Scientist: The target is large ribosomal subunit protein uL30: MPKKLKIKLVKSPIGYSWDQKDTVKRLGLKKLNQVVIKDDLPQIRGMIRKVKHLVEVEEIEEGGSNA

The starting design is an antibody Fv: VH: QVQLVQSGAEVKKPGSSVKVSCKASGYTFTNGEISWVRQAPGQGLEYLGIIEPKYGAVNYNEKFKGRVTITADKSTSTAYMELSSLRSEDTAVYYCARFEGDDDYEQYAMDVWGQGTMVTVSS VL: DVVMTQSPLSLPVTLGQPASISCRSSQSVLWDEDDTELYWFQQRPGQSPRRLIYKVSNRDSGVPDRFSGSGSGTDFTLKISRVEAEDVGVYYCMQAVDDPDTFGQGTKLEIK

Folding the sequences together gives this model.
């Protein structure tokens, strides 16, 4: 599976449930407007669904960066 | 022991490019992020951007958008910062600095710094 | 961008006396209810910056206990209880809650 997920935190997790805050942290998102890249795995997609209202997601090719 | 060792000083002409390296040792390179910060002579610190080396995610300071490229080579545990279209005001010491994460997914900003790389842009 | 404003920018201090440096952010640097992303760095003459304090008040390993950080909201302070000659340098605060990371202007500490 060569696809990766580019995930950007677009809303602050302040004011949301503890498990949503924990999910944001476990995705490696620590700053507003921060981008991370993760493998396209079922557990990653599950985390994204939990916080879909806080993030923007794009599928990208392996090794991609800001392109 | 954790170290960041940068490439040597460079003298460049306006309009050219420079690529500074930052070799990491003493930790698992993909467990942390590498940020780049510059300091013009007699001036304060200015953040350029940061790379997560495992997948190459990069966040740039928009001030430098289009001129800065940050990359990483996992096989050599080395991060790179390339600045193009150099101008005299790009004369500065360029630093790399690590963001180390812990087992609880906490990260701590810029705990280890490289020694700095002087880049001089002169006509 | 979050603006970090330090005062004073120049701080001459007599050896053995206390020093205090203020840092104010243009907006909250709270990441979550328990995590404030405010950092202090020391840059001695001719050296790379060194982190002194992480997340407001936590001293790094090897940092003398005469250094302490405090504050909340948008107002933060670095204190040195008794200034020593080795403390000469420039001190920077930094926020890491909102991209891009931003530094204060720096405070140059000098011995009178």

How does it sit on the target?

Colleague: Take HC and LC as the binder's heavy and light chains, each numbered sequentially; residues without a chain label are the target's. CDR-H2 lies along the strand from Q34 to D39, and CDR-H3 meets helix residues K25 and R26 and loop residue K30. LC W31 nestles among L9, P13, V24, L29, K30 and K31, while CDR-L3 hydrogen-bonds to the L32 backbone. All structures and binding changes here are computed predictions, not measurements.

Scientist: HC E33 in CDR-H1 only grazes Q34. Is HC E33Y a gain, a loss or neutral for binding?

Colleague: A predicted loss, with no reliable placement of the binder. Giving up an acid near this lysine-rich surface may be the cost.

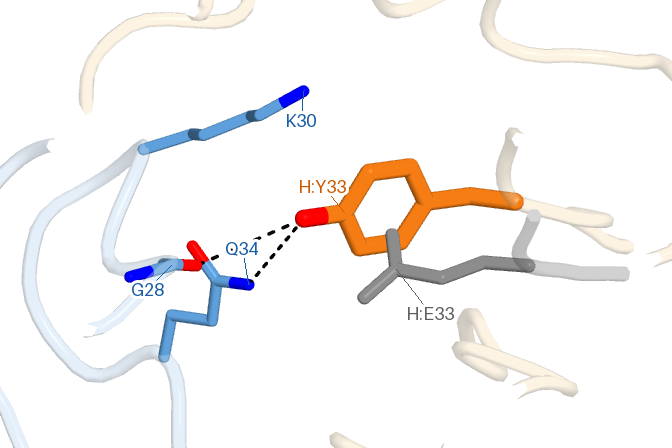
HC E33Y near target G28, K30 and Q34, with the old side chain gray, the new one orange and target residues blue. Throughout, dashed lines are the polar contacts of just the one model drawn; a bond that most other predictions lack is treated as absent in the text.

Scientist: HC Y55 rests against K4 and I37 and hydrogen-bonds to D39, LC L30 brushes I14, and LC W31 fills its pocket. What do HC Y55I, LC L30Q and LC W31Y do to affinity?

Colleague: They are predicted to reduce it, and the pose is uncertain. Shrinking two aromatic side chains plausibly loosens the fit, but the edits can't be separated.

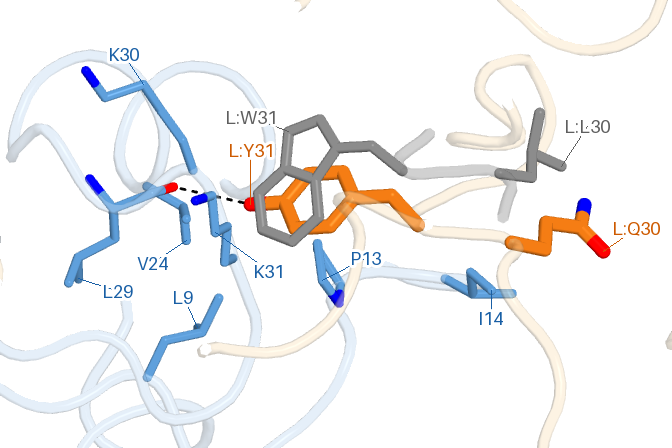
LC W31Y and L30Q with target L9, P13, I14, V24 and L29 to K31.

Scientist: HC D104 in CDR-H3 just reaches K25. Is HC D104W bad news for binding?

Colleague: Yes, in the prediction. No dependable pose emerges, though a bulky neutral ring may suit this basic helix less than an acid does.

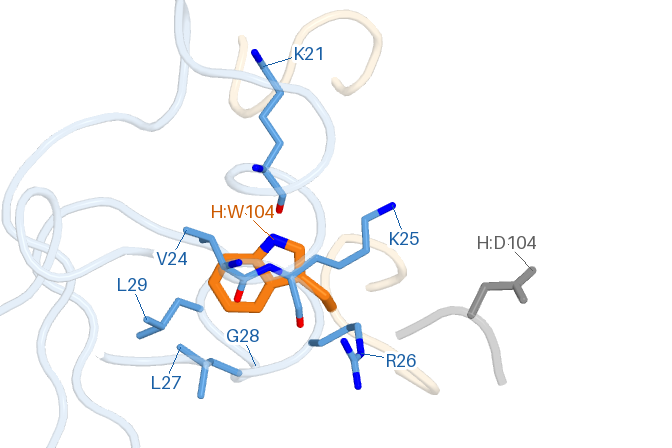
HC D104W overlaid on the reference pose, beside target K21 and V24 to L29.

Scientist: HC G56 skims I37 and S65, HC F99 skims K31, and LC V97 bonds backbone to backbone with L32. HC G56S, HC F99E and LC V97T would impair recognition. True?

Colleague: True, as modelled. The binder's position is unresolved, so the contacts don't explain the loss.

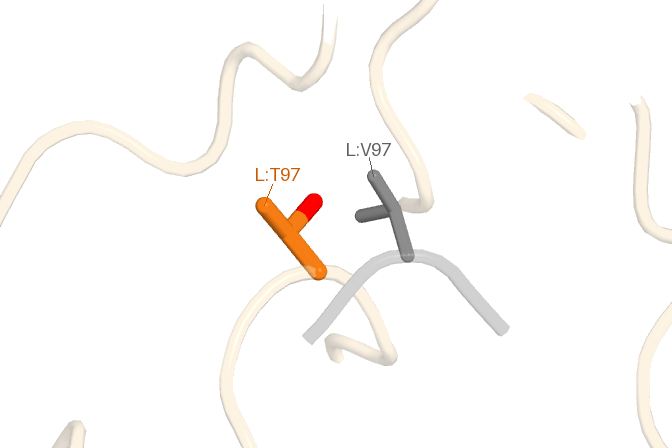
LC V97T, with no target residue near enough to draw.

Scientist: LC D101 in CDR-L3 forms a salt bridge with K31. Gain, loss or neutral for LC D101Q?

Colleague: A computed loss, without a trustworthy pose. Glutamine can hydrogen-bond but carries no charge, which suggests that the charge pairing with K31 matters.

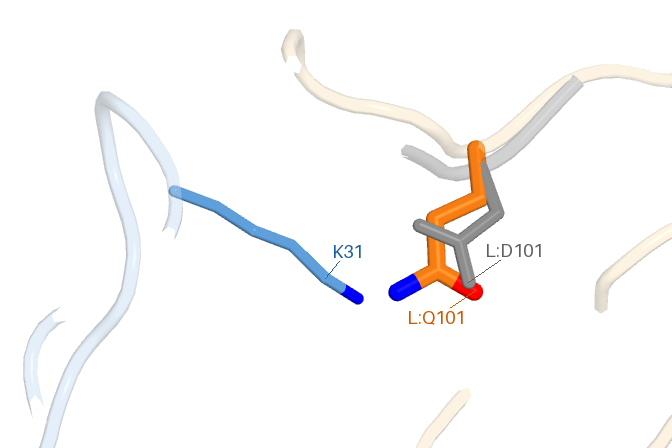
LC D101Q overlaid on the reference pose, with target K31.

Scientist: HC Y105 lies against K25 and R26. What does HC Y105D do to affinity?

Colleague: It lowers predicted affinity and leaves the placement in doubt. An acid looks natural beside two basic residues, but their long side chains probably favor a broad ring to lie against.

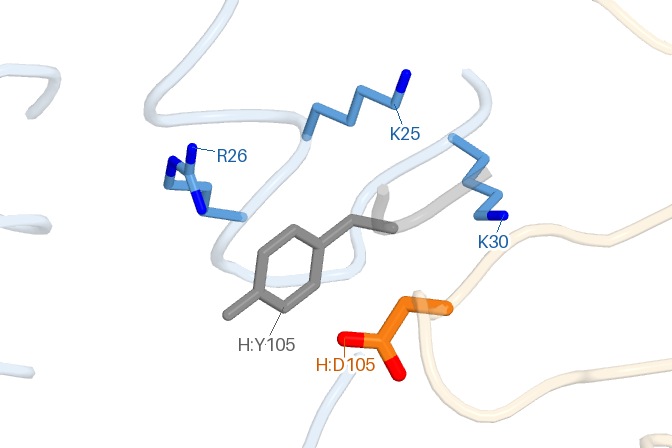
HC Y105D with target K25, R26 and K30.

Scientist: HC G56 lightly meets I37 and S65, the HC V58 backbone bonds to N66, and HC Q107 leans on K30. Are HC G56Y, V58Q and Q107Y bad news?

Colleague: Neither good nor bad: predicted binding is about level, so the start remains the reference. HC Y56 meets N66, and HC Y107 and HC F99 both contact K30. However, HC Q58 has no stable contact and HC Y55 leaves I37, so gains and losses may cancel.

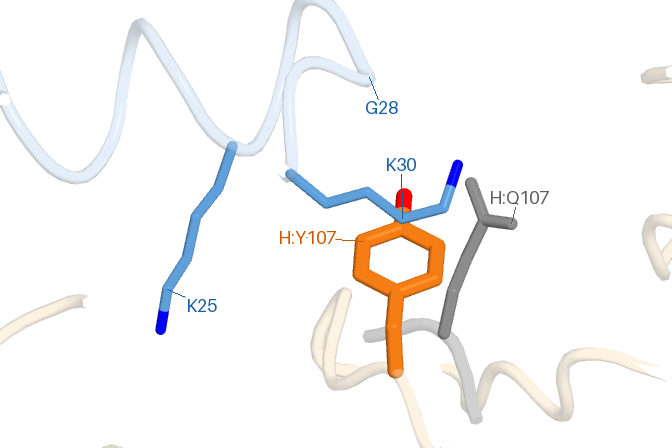
HC Q107Y with target K25, G28 and K30.

Scientist: HC Y55 contacts K4, I37 and D39, while HC N59 lies on Q34 and V35 and bonds to the V35 backbone. HC Y55N with N59V would impair recognition. True?

Colleague: True, by prediction, and no clear pose results. One edit removes a ring and the other a hydrogen-bonding amide, and either could loosen the hold on the strand.

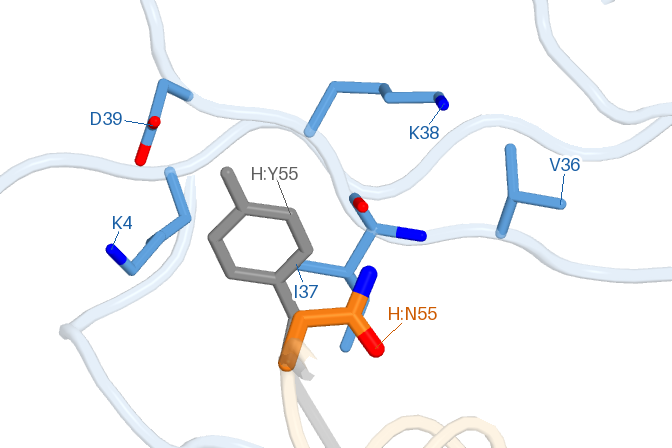
HC Y55N overlaid on the reference pose, with target K4 and V36 to D39.

Scientist: Take that same HC Y55 on the strand and LC W31 in its pocket. How would you label HC Y55W with LC W31M?

Colleague: A predicted loss, with the arrangement unsettled. Methionine lacks tryptophan's wide, flat face, and the larger ring at HC 55 may fit poorly. Either could be responsible.

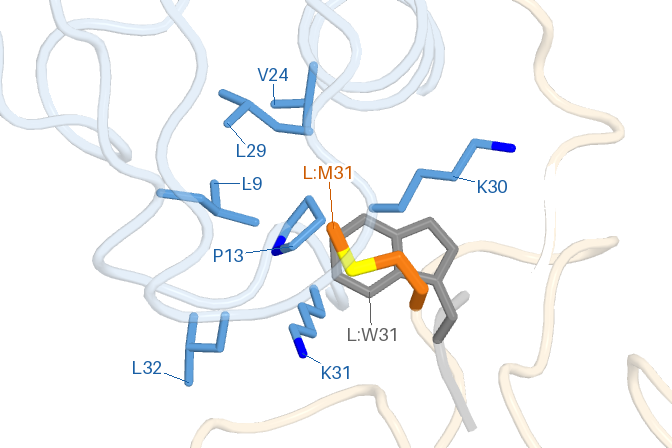
LC W31M with target L9, P13, V24 and L29 to L32.

Scientist: Back to HC Q107, which leans on K30. What does HC Q107Y alone do to affinity?

Colleague: It raises predicted affinity greatly, and this variant becomes the reference. The tyrosine keeps the K30 contact, and HC F99 now joins it. A ring probably supports the lysine's hydrocarbon stem better and may attract its charge. This suggests that HC G56Y and V58Q together masked the benefit earlier.

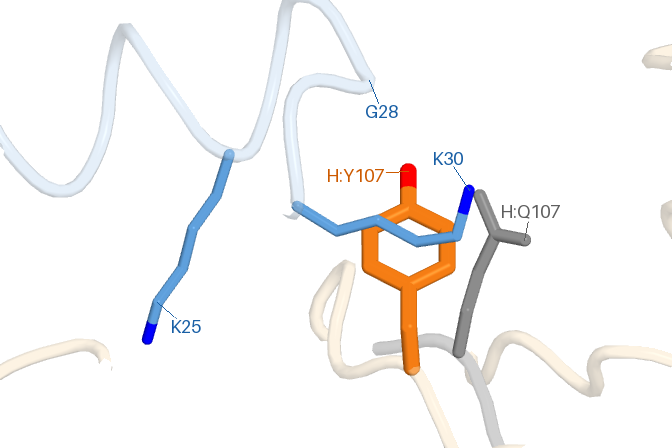
HC Q107Y with target K25, G28 and K30.

Scientist: HC Y105 covers K25 and R26, HC E106 pairs with K25, and LC W31 occupies its pocket. Are HC Y105K, HC E106Y and LC W31E bad news?

Colleague: Yes, predicted binding is far worse, with no credible pose. Possible causes include a positive charge facing a basic helix, a lost salt bridge, and an acid in a largely nonpolar pocket.

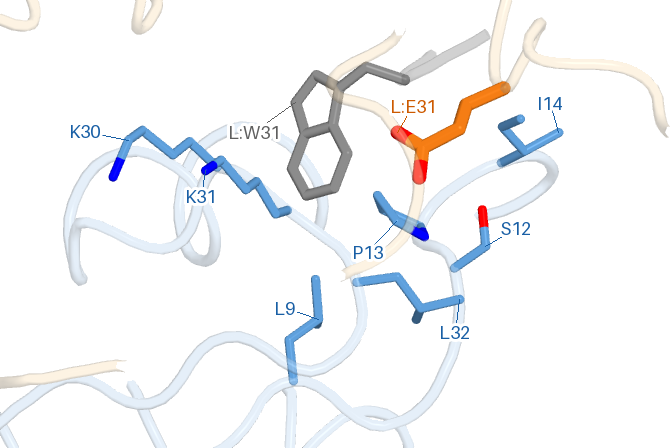
LC W31E overlaid on the reference pose, with target L9, S12 to I14 and K30 to L32.

Scientist: In CDR-H3, HC F99 now touches K30 and K31, while HC G101 has no lasting contact. HC F99D with G101V would impair recognition. True?

Colleague: Not true; predicted recognition improves, and both edits enter the reference. Neither new residue holds the target steadily, though LC E33 gains contact with I14. The contacts explain little. Negative charge near the lysines or a stiffer loop might help.

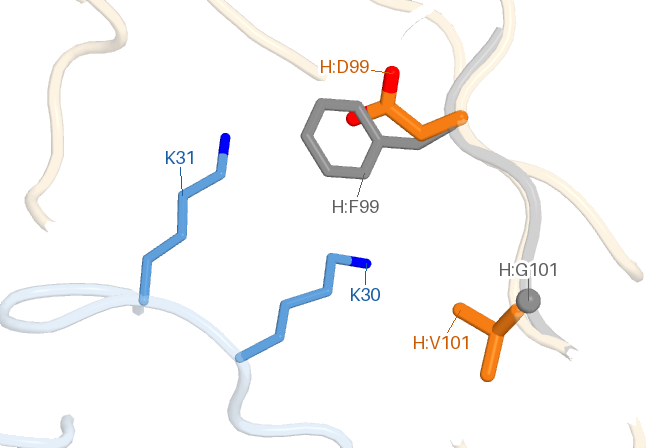
HC F99D and G101V with target K30 and K31.

Scientist: In this reference, HC Y55 touches I37 and D39. LC D32 meets K21 and pairs with K25, and LC D98 rests on L32 and hydrogen-bonds to N33. Gain, loss or neutral for HC Y55F, LC D32G and LC D98N?

Colleague: A large predicted loss. HC F55 contacts K4, I37 and D39, but LC G32 merely brushes I14, LC N98 keeps only L32, and LC W31 loses L29. The missing K25 salt bridge is a plausible cause, though it isn't isolated.

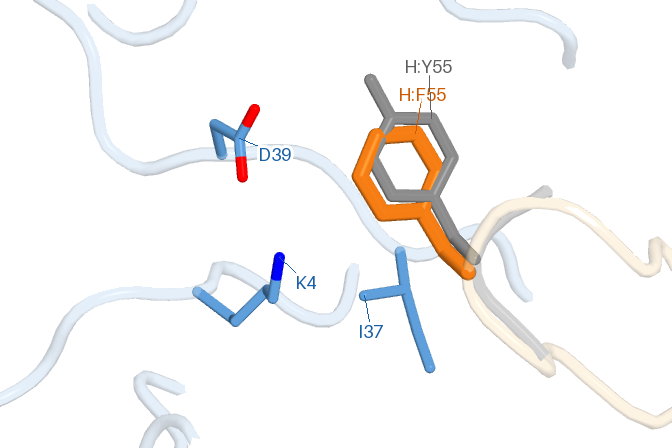
HC Y55F with target K4, I37 and D39.

Scientist: HC A57 sits against V36 and I37, and LC D98 holds L32 and N33. What do HC A57V and LC D98S do to affinity?

Colleague: They reduce it in the model. HC V57 touches I37 and N66 but not V36, HC Y55 slips off I37, and LC S98 only skims K31, L32 and N33. Valine may crowd the strand, or serine may be too short.

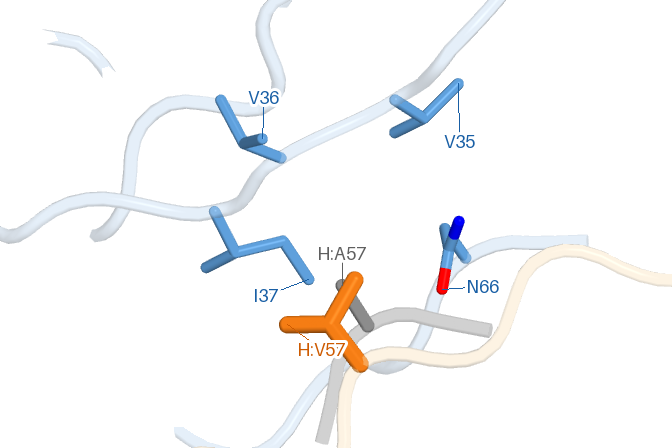
HC A57V with target V35, V36, I37 and N66.

Scientist: With HC A57 on V36 and I37, HC Y105 on K25 and R26, and LC L30 on I14, are HC A57I, HC Y105Q and LC L30V bad news?

Colleague: Yes, expected binding falls sharply, and the pose is unreliable. Extra bulk at the strand and a missing ring at the helix could both contribute.

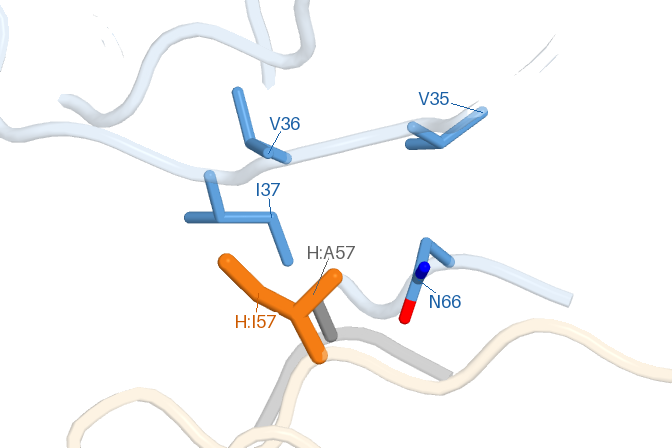
HC A57I overlaid on the reference pose, with target V35, V36, I37 and N66.

Scientist: HC A57I alone, at that same contact with V36 and I37, would impair recognition. True?

Colleague: True, and the predicted drop is large. Isoleucine keeps I37 but loses V36, and LC E33 leaves I14. As with valine, a branched side chain probably can't sit as close to the strand as alanine's methyl group.

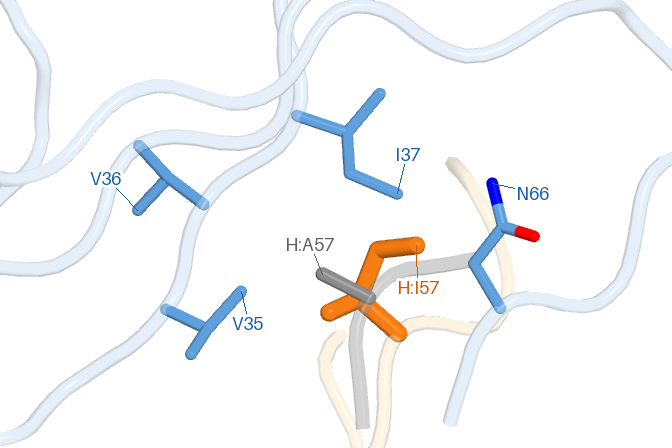
HC A57I with target V35, V36, I37 and N66.

Scientist: In CDR-L3, LC A96 grazes K30 and K31, LC D98 holds L32 and N33, and LC D99 bonds to the L32 backbone and touches N33. How would you label LC A96D, D98Q and D99E?

Colleague: A predicted gain, making this the reference. LC D96 and LC E99 both form salt bridges with K31, and LC E99 keeps the backbone bond and the N33 contact. LC Q98 stays on L32 without bonding to N33, and LC E33 loses I14. Added charge pairing around K31 likely outweighs those losses, though the credit belongs to the set.

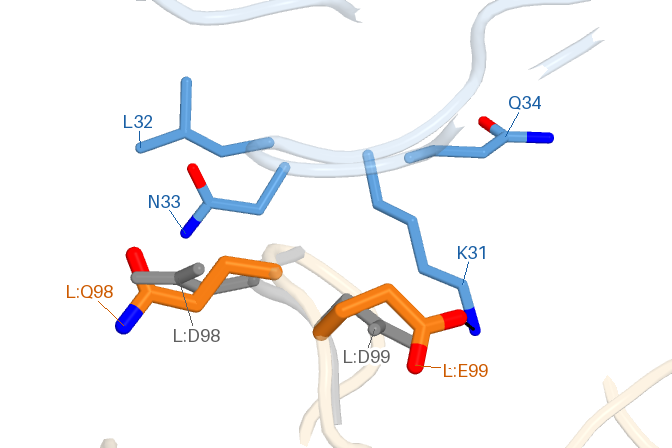
LC D99E and D98Q with target K31, L32, N33 and Q34.

Scientist: Which design is best overall?

Colleague: The one carrying HC F99D, G101V and Q107Y with LC A96D, D98Q and D99E. Its predicted binding is far better than the start's, and its interface is modelled with confidence.

Its sequence is: VH: QVQLVQSGAEVKKPGSSVKVSCKASGYTFTNGEISWVRQAPGQGLEYLGIIEPKYGAVNYNEKFKGRVTITADKSTSTAYMELSSLRSEDTAVYYCARDEVDDDYEYYAMDVWGQGTMVTVSS VL: DVVMTQSPLSLPVTLGQPASISCRSSQSVLWDEDDTELYWFQQRPGQSPRRLIYKVSNRDSGVPDRFSGSGSGTDFTLKISRVEAEDVGVYYCMQDVQEPDTFGQGTKLEIK

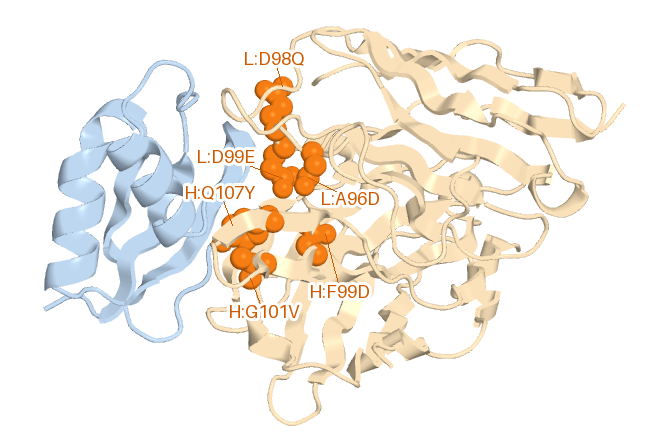
The final complex, with the target pale blue, the binder pale orange and side chains that differ from the start as orange spheres.

Scientist: So what does this target want from a binder?

Colleague: The predictions favor acids facing its lysines. In the final design, HC E33 and HC D99 pair with K30, while LC D96, LC E99 and LC D101 surround K31. HC E106 pairs with K25, and LC E33 with K21.

They also favor rings against the long basic side chains: tyrosine at HC 107 on K30, and at HC 105 on K25 and R26, each supported by a single edit. LC W31 in its pocket and HC Y55 on the strand look worth keeping, though they only change alongside other residues. The strand favors a small side chain at HC 57, with hydrogen bonds from HC N59 to V35 and from the CDR-L3 backbone to L32 nearby.

What they disfavor is branched bulk at HC 57, replacing the acids at HC 33, HC 104 or LC 101 with larger neutral residues, and trading the HC 105 ring for an acid simply because its neighbors are positive.